# Substitutions in a nanobody directed at Cas2

The target was the CRISPR-associated endonuclease Cas2 from Bacteroides.

Target sequence: MYILITYDVDTTSKEGVRRLRCVAKACMDYGQRVQNSVFECKVTEAQYCLLKERIKSLIDMSLDSIRFYVLSKNENNRVEVVGVETAYKINDALII

Starting nanobody, numbered sequentially along the chain: QVQLQESGGGLVQPGGSLTLSCAASGYTNQVISQGWFRQAPGKENEGVAAIEVVIGAPTYADSVKGRFTISRDNAKDTVYLRMNSLKPEDTAIYYCASRELDLDVGFEYQYWGQGTQVTVSS

Here is the predicted structure of the unmutated complex.
Amino acid sequence: MYILITYDVDTTSKEGVRRLRCVAKACMDYGQRVQNSVFECKVTEAQYCLLKERIKSLIDMSLDSIRFYVLSKNENNRVEVVGVETAYKINDALII
Amino acid sequence: QVQLQESGGGLVQPGGSLTLSCAASGYTNQVISQGWFRQAPGKENEGVAAIEVVIGAPTYADSVKGRFTISRDNAKDTVYLRMNSLKPEDTAIYYCASRELDLDVGFEYQYWGQGTQVTVSS
């Protein structure tokens, strides 16, 4: 699976900078950093589930937002959101 | 087959501006990244700017931040590099590059244009 990850975190605080560093380290086990808070990963379904649980434990669920753009060659591109606005898992397919 | 065609290079005075364009065709998969690289005489190829296509996120080399802007026209499948406040050290051949979604290879750019010369000289 190919995953693009965007992490919305306030880095004006020391805690936010630390959380970003920890999330970046987790993502770079499976890929690379595209921007300061944007990552790309190649994972199996099992690795994706483990990565999501690891990221949930690293972020502040009440302050932070993270988006997982799941891309495939055939269809069924999807966006999964963790943190702020987690109810946002409707028909947000990537059309392209 | 994927083809990339650069245009917009030329001779310009220090402090001047140029806009490079790269027309692309022949993608069969989701385009993930498009970017610009440059190679000055006697120097190694270096990244200048790239755009992550899915979310439209740009990245710039430190040497060009605030002077160069990368953008993309999805309808024309074209990527642009607007270069302002040009300096003699920006003189190089500029190459367009792109990467499609490919689960079997790494994160390297797969497709490259032939390059366009940019010369900044008085």
């Amino acid at each position: 699976m190919y995953i693009l990850i965007t992490y919305d975190v306030d880095t004006t605080s020391k805690e936010g900078v630390r959380r970003l560093r920890c999330v970046a380290k987790a993502c770079m086990d499976y890929g690379q950093r595209v921007q300061n808070s944007v990552f790309e990963c190649k994972v199996t379904e099992a690795q994706y589930c483990l990565l999501k649980e690891r990221i949930k434990s690293l972020i502040d669920m009440s302050l932070d937002s993270i988006r997982f753009y799941v891309l495939s060659k055939n269809e069924n591109n999807r966006v999964e959101v963790v943190g702020v606005e987690t109810a946002y898992k409707i028909n947000d397919a990537l059309i392209i | 087959q994927v083809q990339l065609q650069e245009s917009g290079g030329g001779l310009v005075q220090p402090g001047g501006s140029l806009t490079l364009s790269c027309a692309a065709s022949g993608y069969t998969n989701q385009v993930i990244s498009q970017g610009w690289f440059r190679q000055a005489p006697g120097k190694e190829n270096e990244g200048v700017a790239a755009i992550e296509v899915v979310i439209g996120a740009p990245t710039y080399a430190d040497s060009v931040k605030g002077r160069f802007t990368i953008s993309r026209d999805n309808a024309k499948d074209t990527v642009y590099l607007r270069m302002n406040s040009l300096k003699p050290e920006d003189t190089a051949i500029y190459y367009c590059a792109s990467r499609e979604l490919d689960l079997d290879v790494g994160f390297e750019y797969q497709y490259w244009g032939q390059g366009t010369q940019v010369t900044v000289s008085s």

All structures and effects on binding described here were computed, not measured.

## E52F and F107N

In the binder, E52 of CDR2 lay against target L4 and V34, while F107 of CDR3 contacted target Y2, G31, Q32, E40, C41 and K42. With E52F and F107N, predicted binding weakened sharply, and no reliable complex emerged. Exchanging a well-surrounded aromatic ring for a small amide may have been costly, although the two substitutions could not be judged separately. The starting design remained the parent sequence.

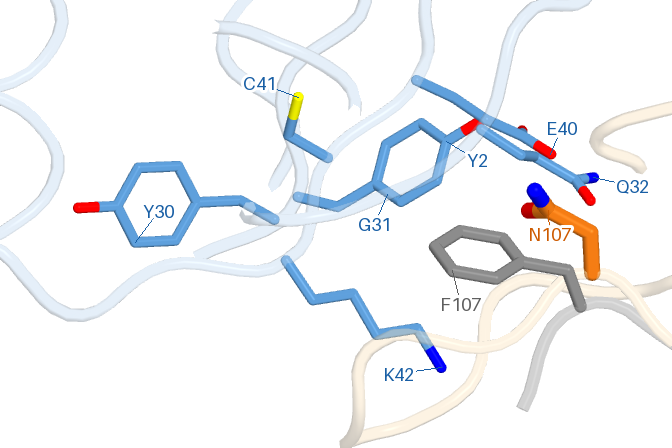
F107N overlaid on the parent pose near target Y2, Q32, E40 and K42, with the old side chain gray, the new one orange and target residues blue. In every panel, a dashed line is a polar contact in that particular model; some don't hold up in repeat predictions, and the text doesn't count them.

## R99H and L103I

Two CDR3 residues were changed by R99H and L103I: R99 had formed a salt bridge with target E40, and L103 had rested on target Y2. What followed for predicted binding was severe impairment, with no dependable pose, and neither substitution was kept. Histidine, shorter than arginine and mostly uncharged, probably could not sustain the ion pair.

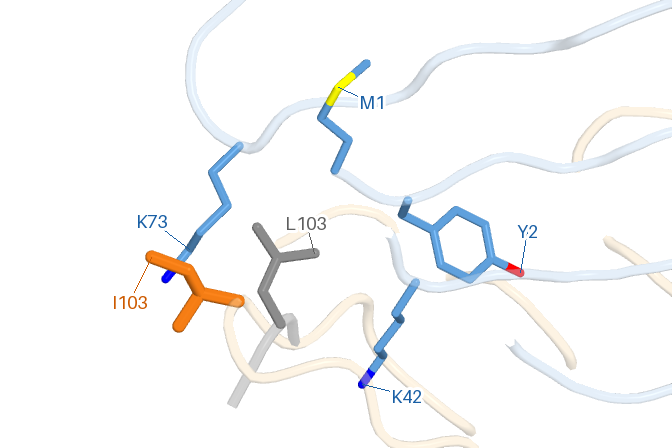
L103I overlaid on the parent pose near target M1, Y2, K42 and K73.

## I55V and G106Q

I55 of CDR2 sat on target strand residues L4, T6, V38 and Y69, and the backbone of G106 in CDR3 hydrogen-bonded to target K42. With I55V and G106Q, the modelled association seemed to deteriorate greatly. The binder could not be placed with confidence, and the parent sequence stood. Valine offers less nonpolar surface, and glutamine restricts a backbone that glycine leaves flexible; either could have mattered.

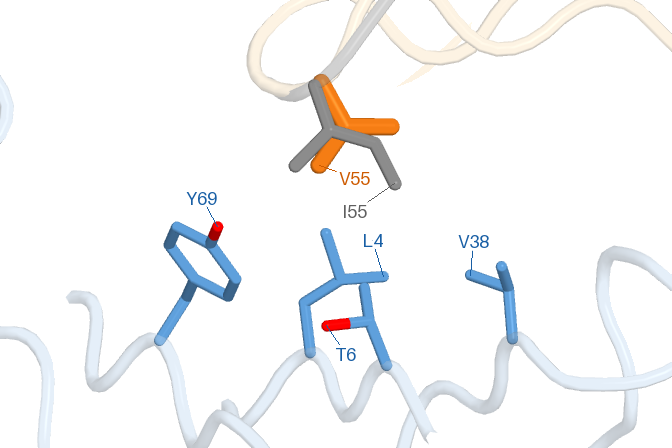
I55V overlaid on the parent pose near target L4, T6, V38 and Y69.

## I55P and F107I

The next design altered the same nonpolar contact in CDR2 along with the CDR3 ring beside target Y2 and E40. With I55P and F107I, predicted binding fell steeply, leaving the geometry uncertain, and the pair was discarded. Proline may have distorted CDR2, while isoleucine, though hydrophobic, lacks the flat face of phenylalanine.

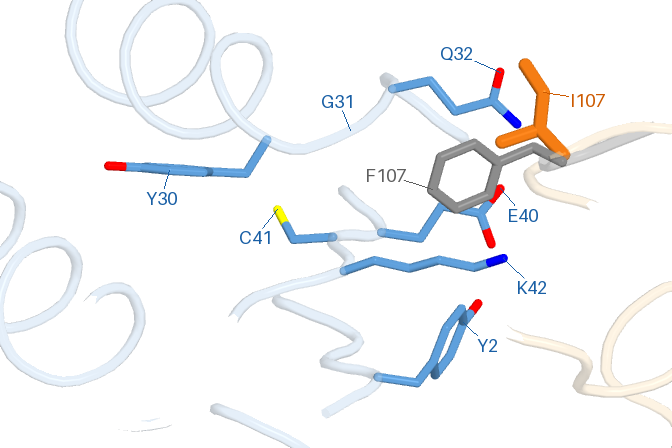
F107I overlaid on the parent pose near target Y2, G31, Q32, E40 and K42.

## V105I and G106R

CDR3 was changed by V105I and G106R, at neighbors that both hydrogen-bonded to target K42 through their backbones. The computed result was a large impairment with no credible pose, so the parent sequence was retained. Such bonds depend on loop shape, which added bulk may have disturbed. The arginine would also have brought positive charge near a lysine.

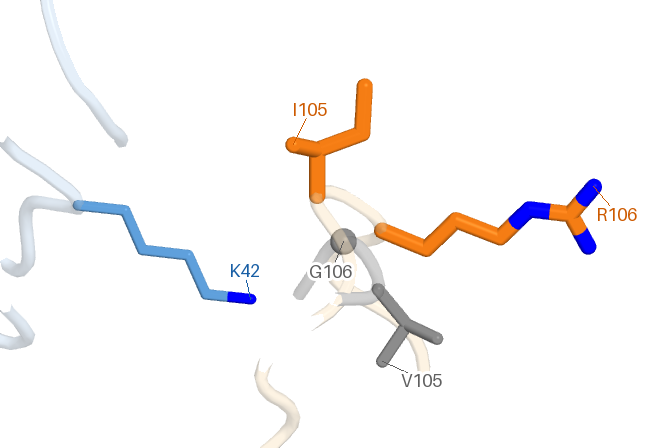
V105I and G106R overlaid on the parent pose near target K42.

## E52W

Binder E52 had placed a carboxylate against the nonpolar target residues L4 and V34. With E52W alone, the predicted association improved, and this design became the parent sequence. W52 packed against target V34 and E40, while binder V54 lost contact with target L4 and binder I55 with target T6 and V38. An indole probably suited this largely nonpolar strand surface better, and it removed a negative charge near target E40. The earlier design containing E52F had also lost F107, so it had been no clean test of a ring here.

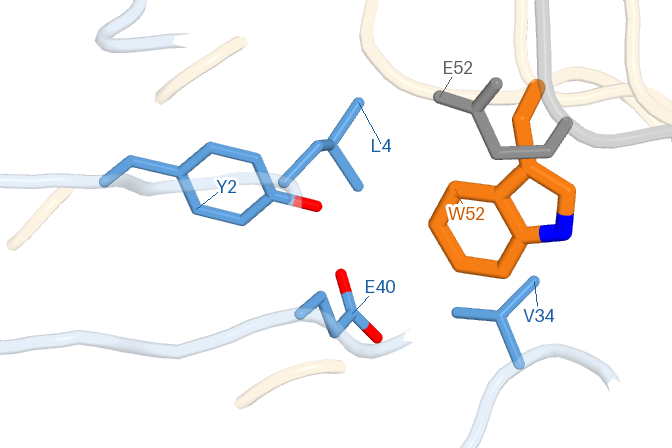
E52W near target Y2, L4, V34 and E40.

## Q30R and D102Q

In the new parent sequence, Q30 of CDR1 engaged a target loop, touching L71 and E75 and hydrogen-bonding to N77 and the backbones of S72 and K73. The backbone of D102 in CDR3 bonded to target K42. With Q30R and D102Q, predicted binding weakened drastically, no trustworthy pose was found, and both were dropped. Glutamine's amide both donates and accepts hydrogen bonds, a role the longer, donor-only arginine side chain may not have filled.

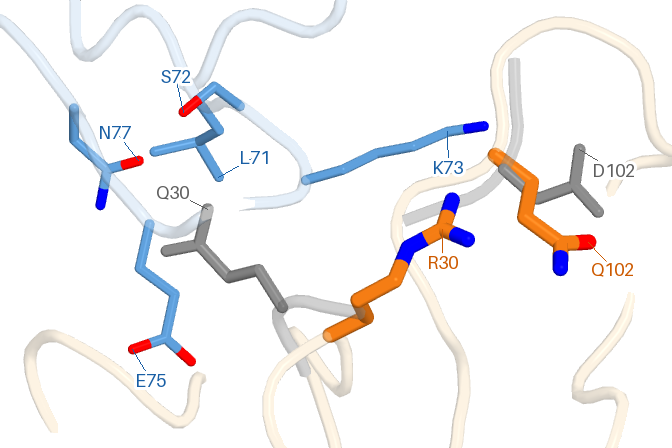
Q30R and D102Q overlaid on the parent pose near target L71, S72, K73, E75 and N77.

## T59Y and L101I

The binder was changed by T59Y in CDR2 and L101I in CDR3. T59 had touched target V34, and L101 had lain against target Y2, S72 and K73. A major loss of predicted binding followed, without a well-defined complex, and the parent sequence was unchanged. Tyrosine may have been too large, or isoleucine's branch too close to the backbone.

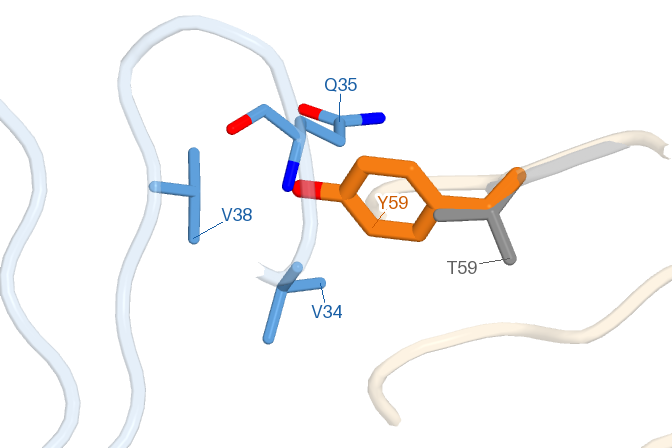
T59Y overlaid on the parent pose near target V34, Q35 and V38.

## G56L and A57V

In CDR2, G56 had no persistent target contact and A57 only grazed target Q35. With G56L and A57V, the modelled association seemed to improve, and both were carried forward. V57 now packed against Q35, whereas L56 still had no stable partner. Valine's extra methyl groups may have filled a gap, though an effect of leucine on loop shape could not be excluded.

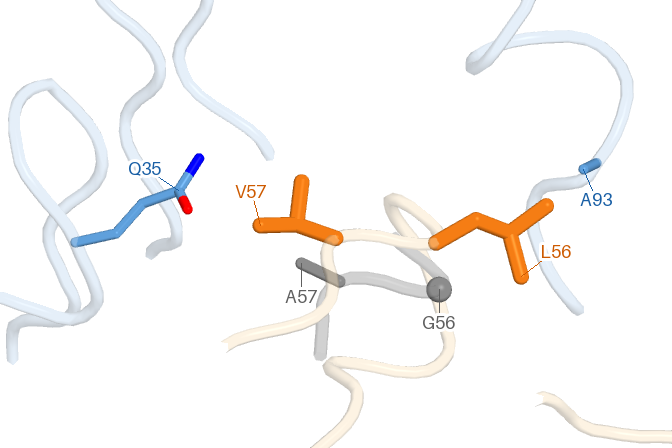
G56L and A57V near target Q35 and A93.

## I55L

Binder I55 now rested on target L4 and Y69. With I55L, predicted binding weakened, and isoleucine was retained. Leucine reached the same two residues, but contacts disappeared elsewhere: binder Q30 with target E75, binder W52 with target L4, and binder L101 with target L71. Since the two side chains are isomers, shape was the likely cause, with the moved branch perhaps shifting how the binder sat.

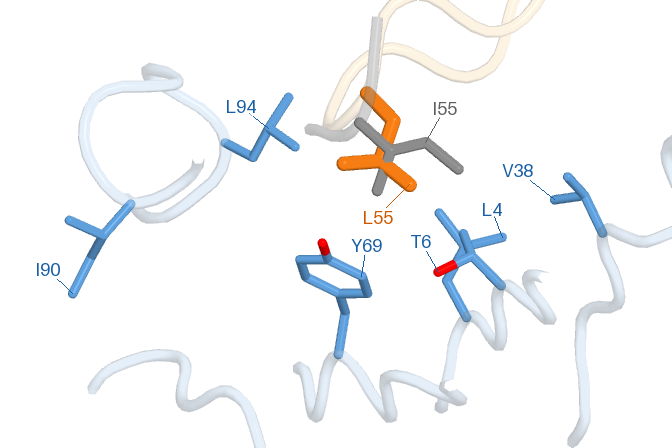
I55L near target L4, T6, V38 and Y69.

## V54S and G106P

The binder was changed by V54S, at a CDR2 contact with target L71, and G106P, at a CDR3 backbone bond to target K42. Predicted binding was heavily impaired, the pose was unresolved, and neither was adopted. Proline has no amide hydrogen and a tightly constrained backbone, making it a plausible cause, although serine also put a hydroxyl beside a leucine.

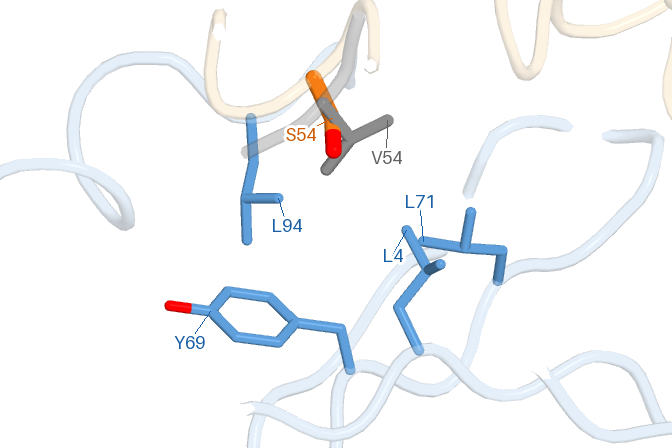
V54S overlaid on the parent pose near target L4, Y69, L71 and L94.

## I32Y and I55W

I32 of CDR1 contacted target Y2, and I55 of CDR2 contacted target L4 and Y69. With I32Y and I55W, the computed association deteriorated markedly and yielded no convincing arrangement. Both isoleucines stayed, the larger rings having presumably crowded one or both sites.

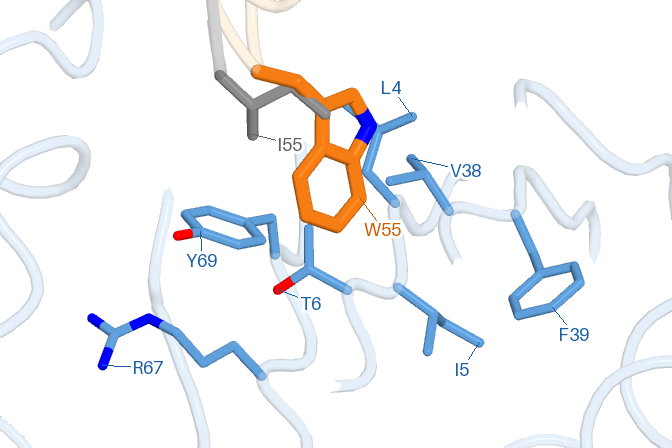
I55W overlaid on the parent pose near target L4, T6, V38 and Y69.

## W52R and F107Y

Binder W52 at this stage touched target L4, V34 and E40 and hydrogen-bonded to E40, while binder F107 kept its original contacts. With W52R and F107Y, predicted binding dropped far below that of the parent sequence, which was kept. No reliable pose was obtained. Arginine could in principle have paired with E40 but would have covered the nonpolar residues poorly, and tyrosine's hydroxyl may have lacked room.

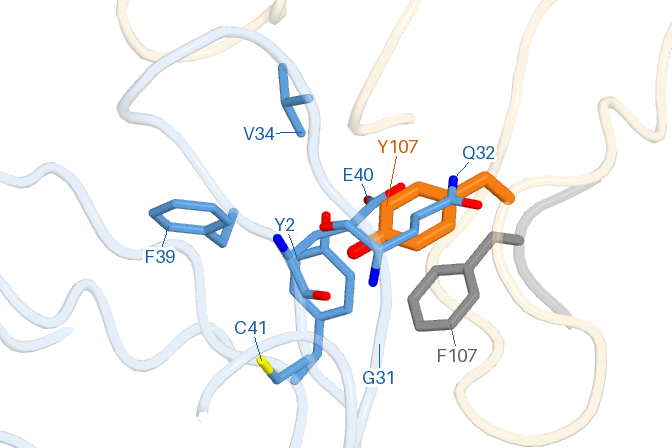
F107Y overlaid on the parent pose near target Y2, Q32, V34 and E40.

## R99G

CDR3 was changed by R99G alone, removing the side chain that paired with target E40. The consequence for predicted binding was severe, with no confident placement, and arginine was retained. This isolated the importance of R99 and agreed with the earlier design containing R99H. Loss of the salt bridge was the simplest explanation, though glycine may also have loosened the loop.

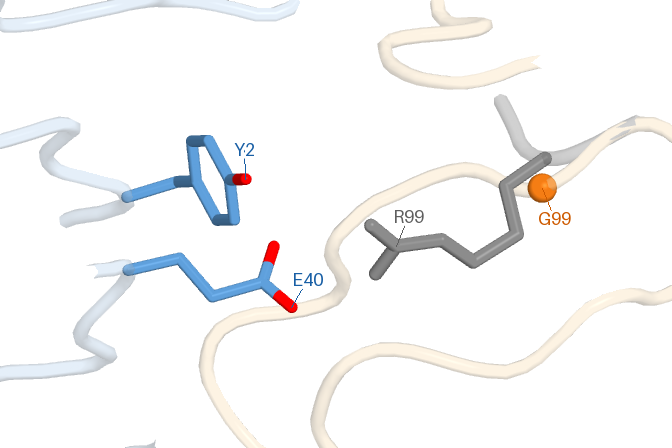
R99G overlaid on the parent pose near target Y2 and E40.

## P58R and L103E

P58 of CDR2 made only glancing contact with target Q35, and L103 of CDR3 lay on target M1 and Y2. With P58R and L103E, the predicted association improved, giving a new parent sequence. The backbone of R58 hydrogen-bonded to target Q35, E103 lightly touched target K42 and K73, and binder W52 lost its hydrogen bond to target E40. Replacing proline may have let the backbone settle, and glutamate may have complemented the lysines, though no salt bridge was seen. The tolerance of position 103 also pointed to R99H as the likelier problem in the design containing L103I.

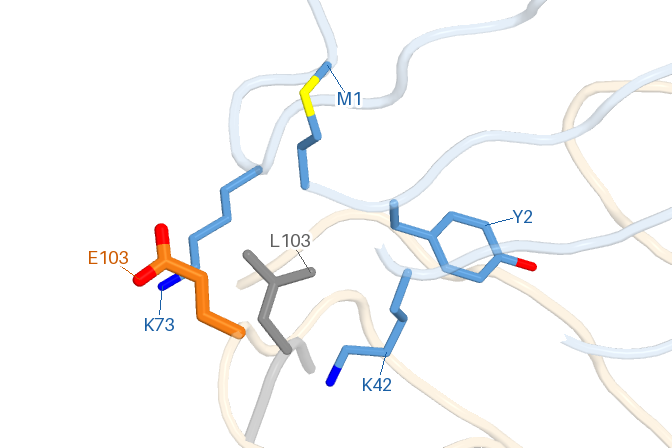
L103E near target M1, Y2, K42 and K73.

## V54A and D102R

Binder V54 contacted target L71, while binder D102 now only brushed target K42. With V54A and D102R, predicted binding strengthened, and both were kept. A54 preserved the L71 contact, and R102 hydrogen-bonded to K42 through its backbone. That bond may have helped, but the contacts did not explain why arginine was acceptable near a lysine. In hindsight, V54S and D102Q may have suffered mainly from their partner substitutions.

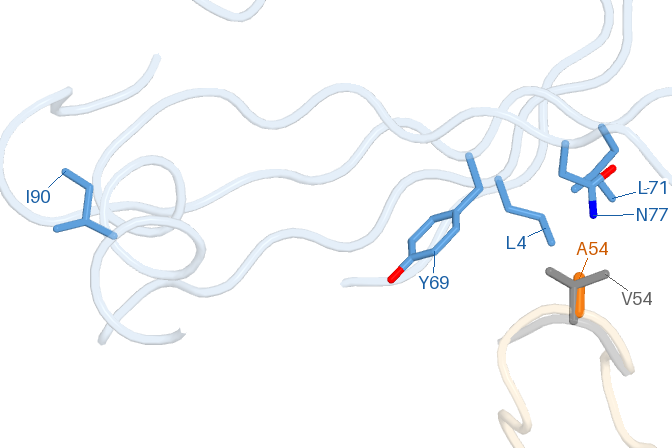
V54A near target L4, Y69, L71 and N77.

## The resulting complex

The best design carried E52W, V54A, G56L, A57V, P58R, D102R and L103E. It was predicted to bind far better than the starting nanobody, with a confidently modelled interface in which binder W52 again hydrogen-bonded to target E40.

Final sequence: QVQLQESGGGLVQPGGSLTLSCAASGYTNQVISQGWFRQAPGKENEGVAAIWVAILVRTYADSVKGRFTISRDNAKDTVYLRMNSLKPEDTAIYYCASRELREDVGFEYQYWGQGTQVTVSS

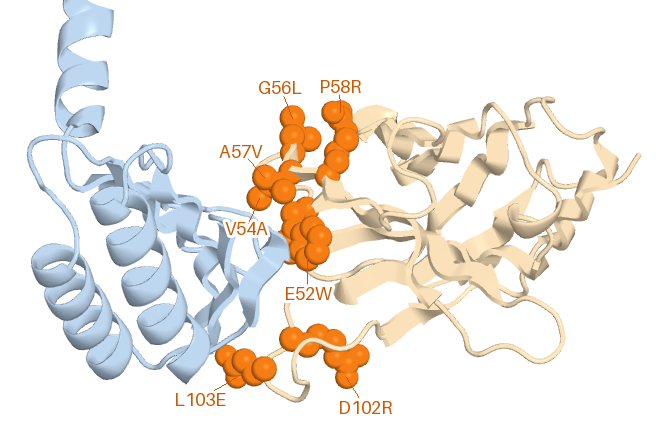
The whole final complex, with the target pale blue, the binder pale orange and side chains that differ from the start shown as orange spheres.

## What the predictions favored

Single substitutions gave the firmest guidance. The predictions favored tryptophan at binder position 52 against target L4, V34 and E40, isoleucine at 55 against target L4 and Y69, and arginine at 99 to pair with target E40.

Paired substitutions suggested, less certainly, keeping binder F107 between target Y2 and the Q32 and E40 region, Q30 at the target loop from L71 to N77, and compact I32 and L101 on target Y2. They also favored a small T59 at target V34, and V105 and G106 for backbone bonding to target K42. Gains in predicted binding accompanied a small nonpolar residue at binder position 54, leucine and valine at 56 and 57, arginine at 58 and 102, and glutamate at 103 near the target lysines.

The changes to avoid were removing the charge at binder position 99, reshaping the side chain at 55 and, on the evidence of pairs alone, replacing G106 or F107.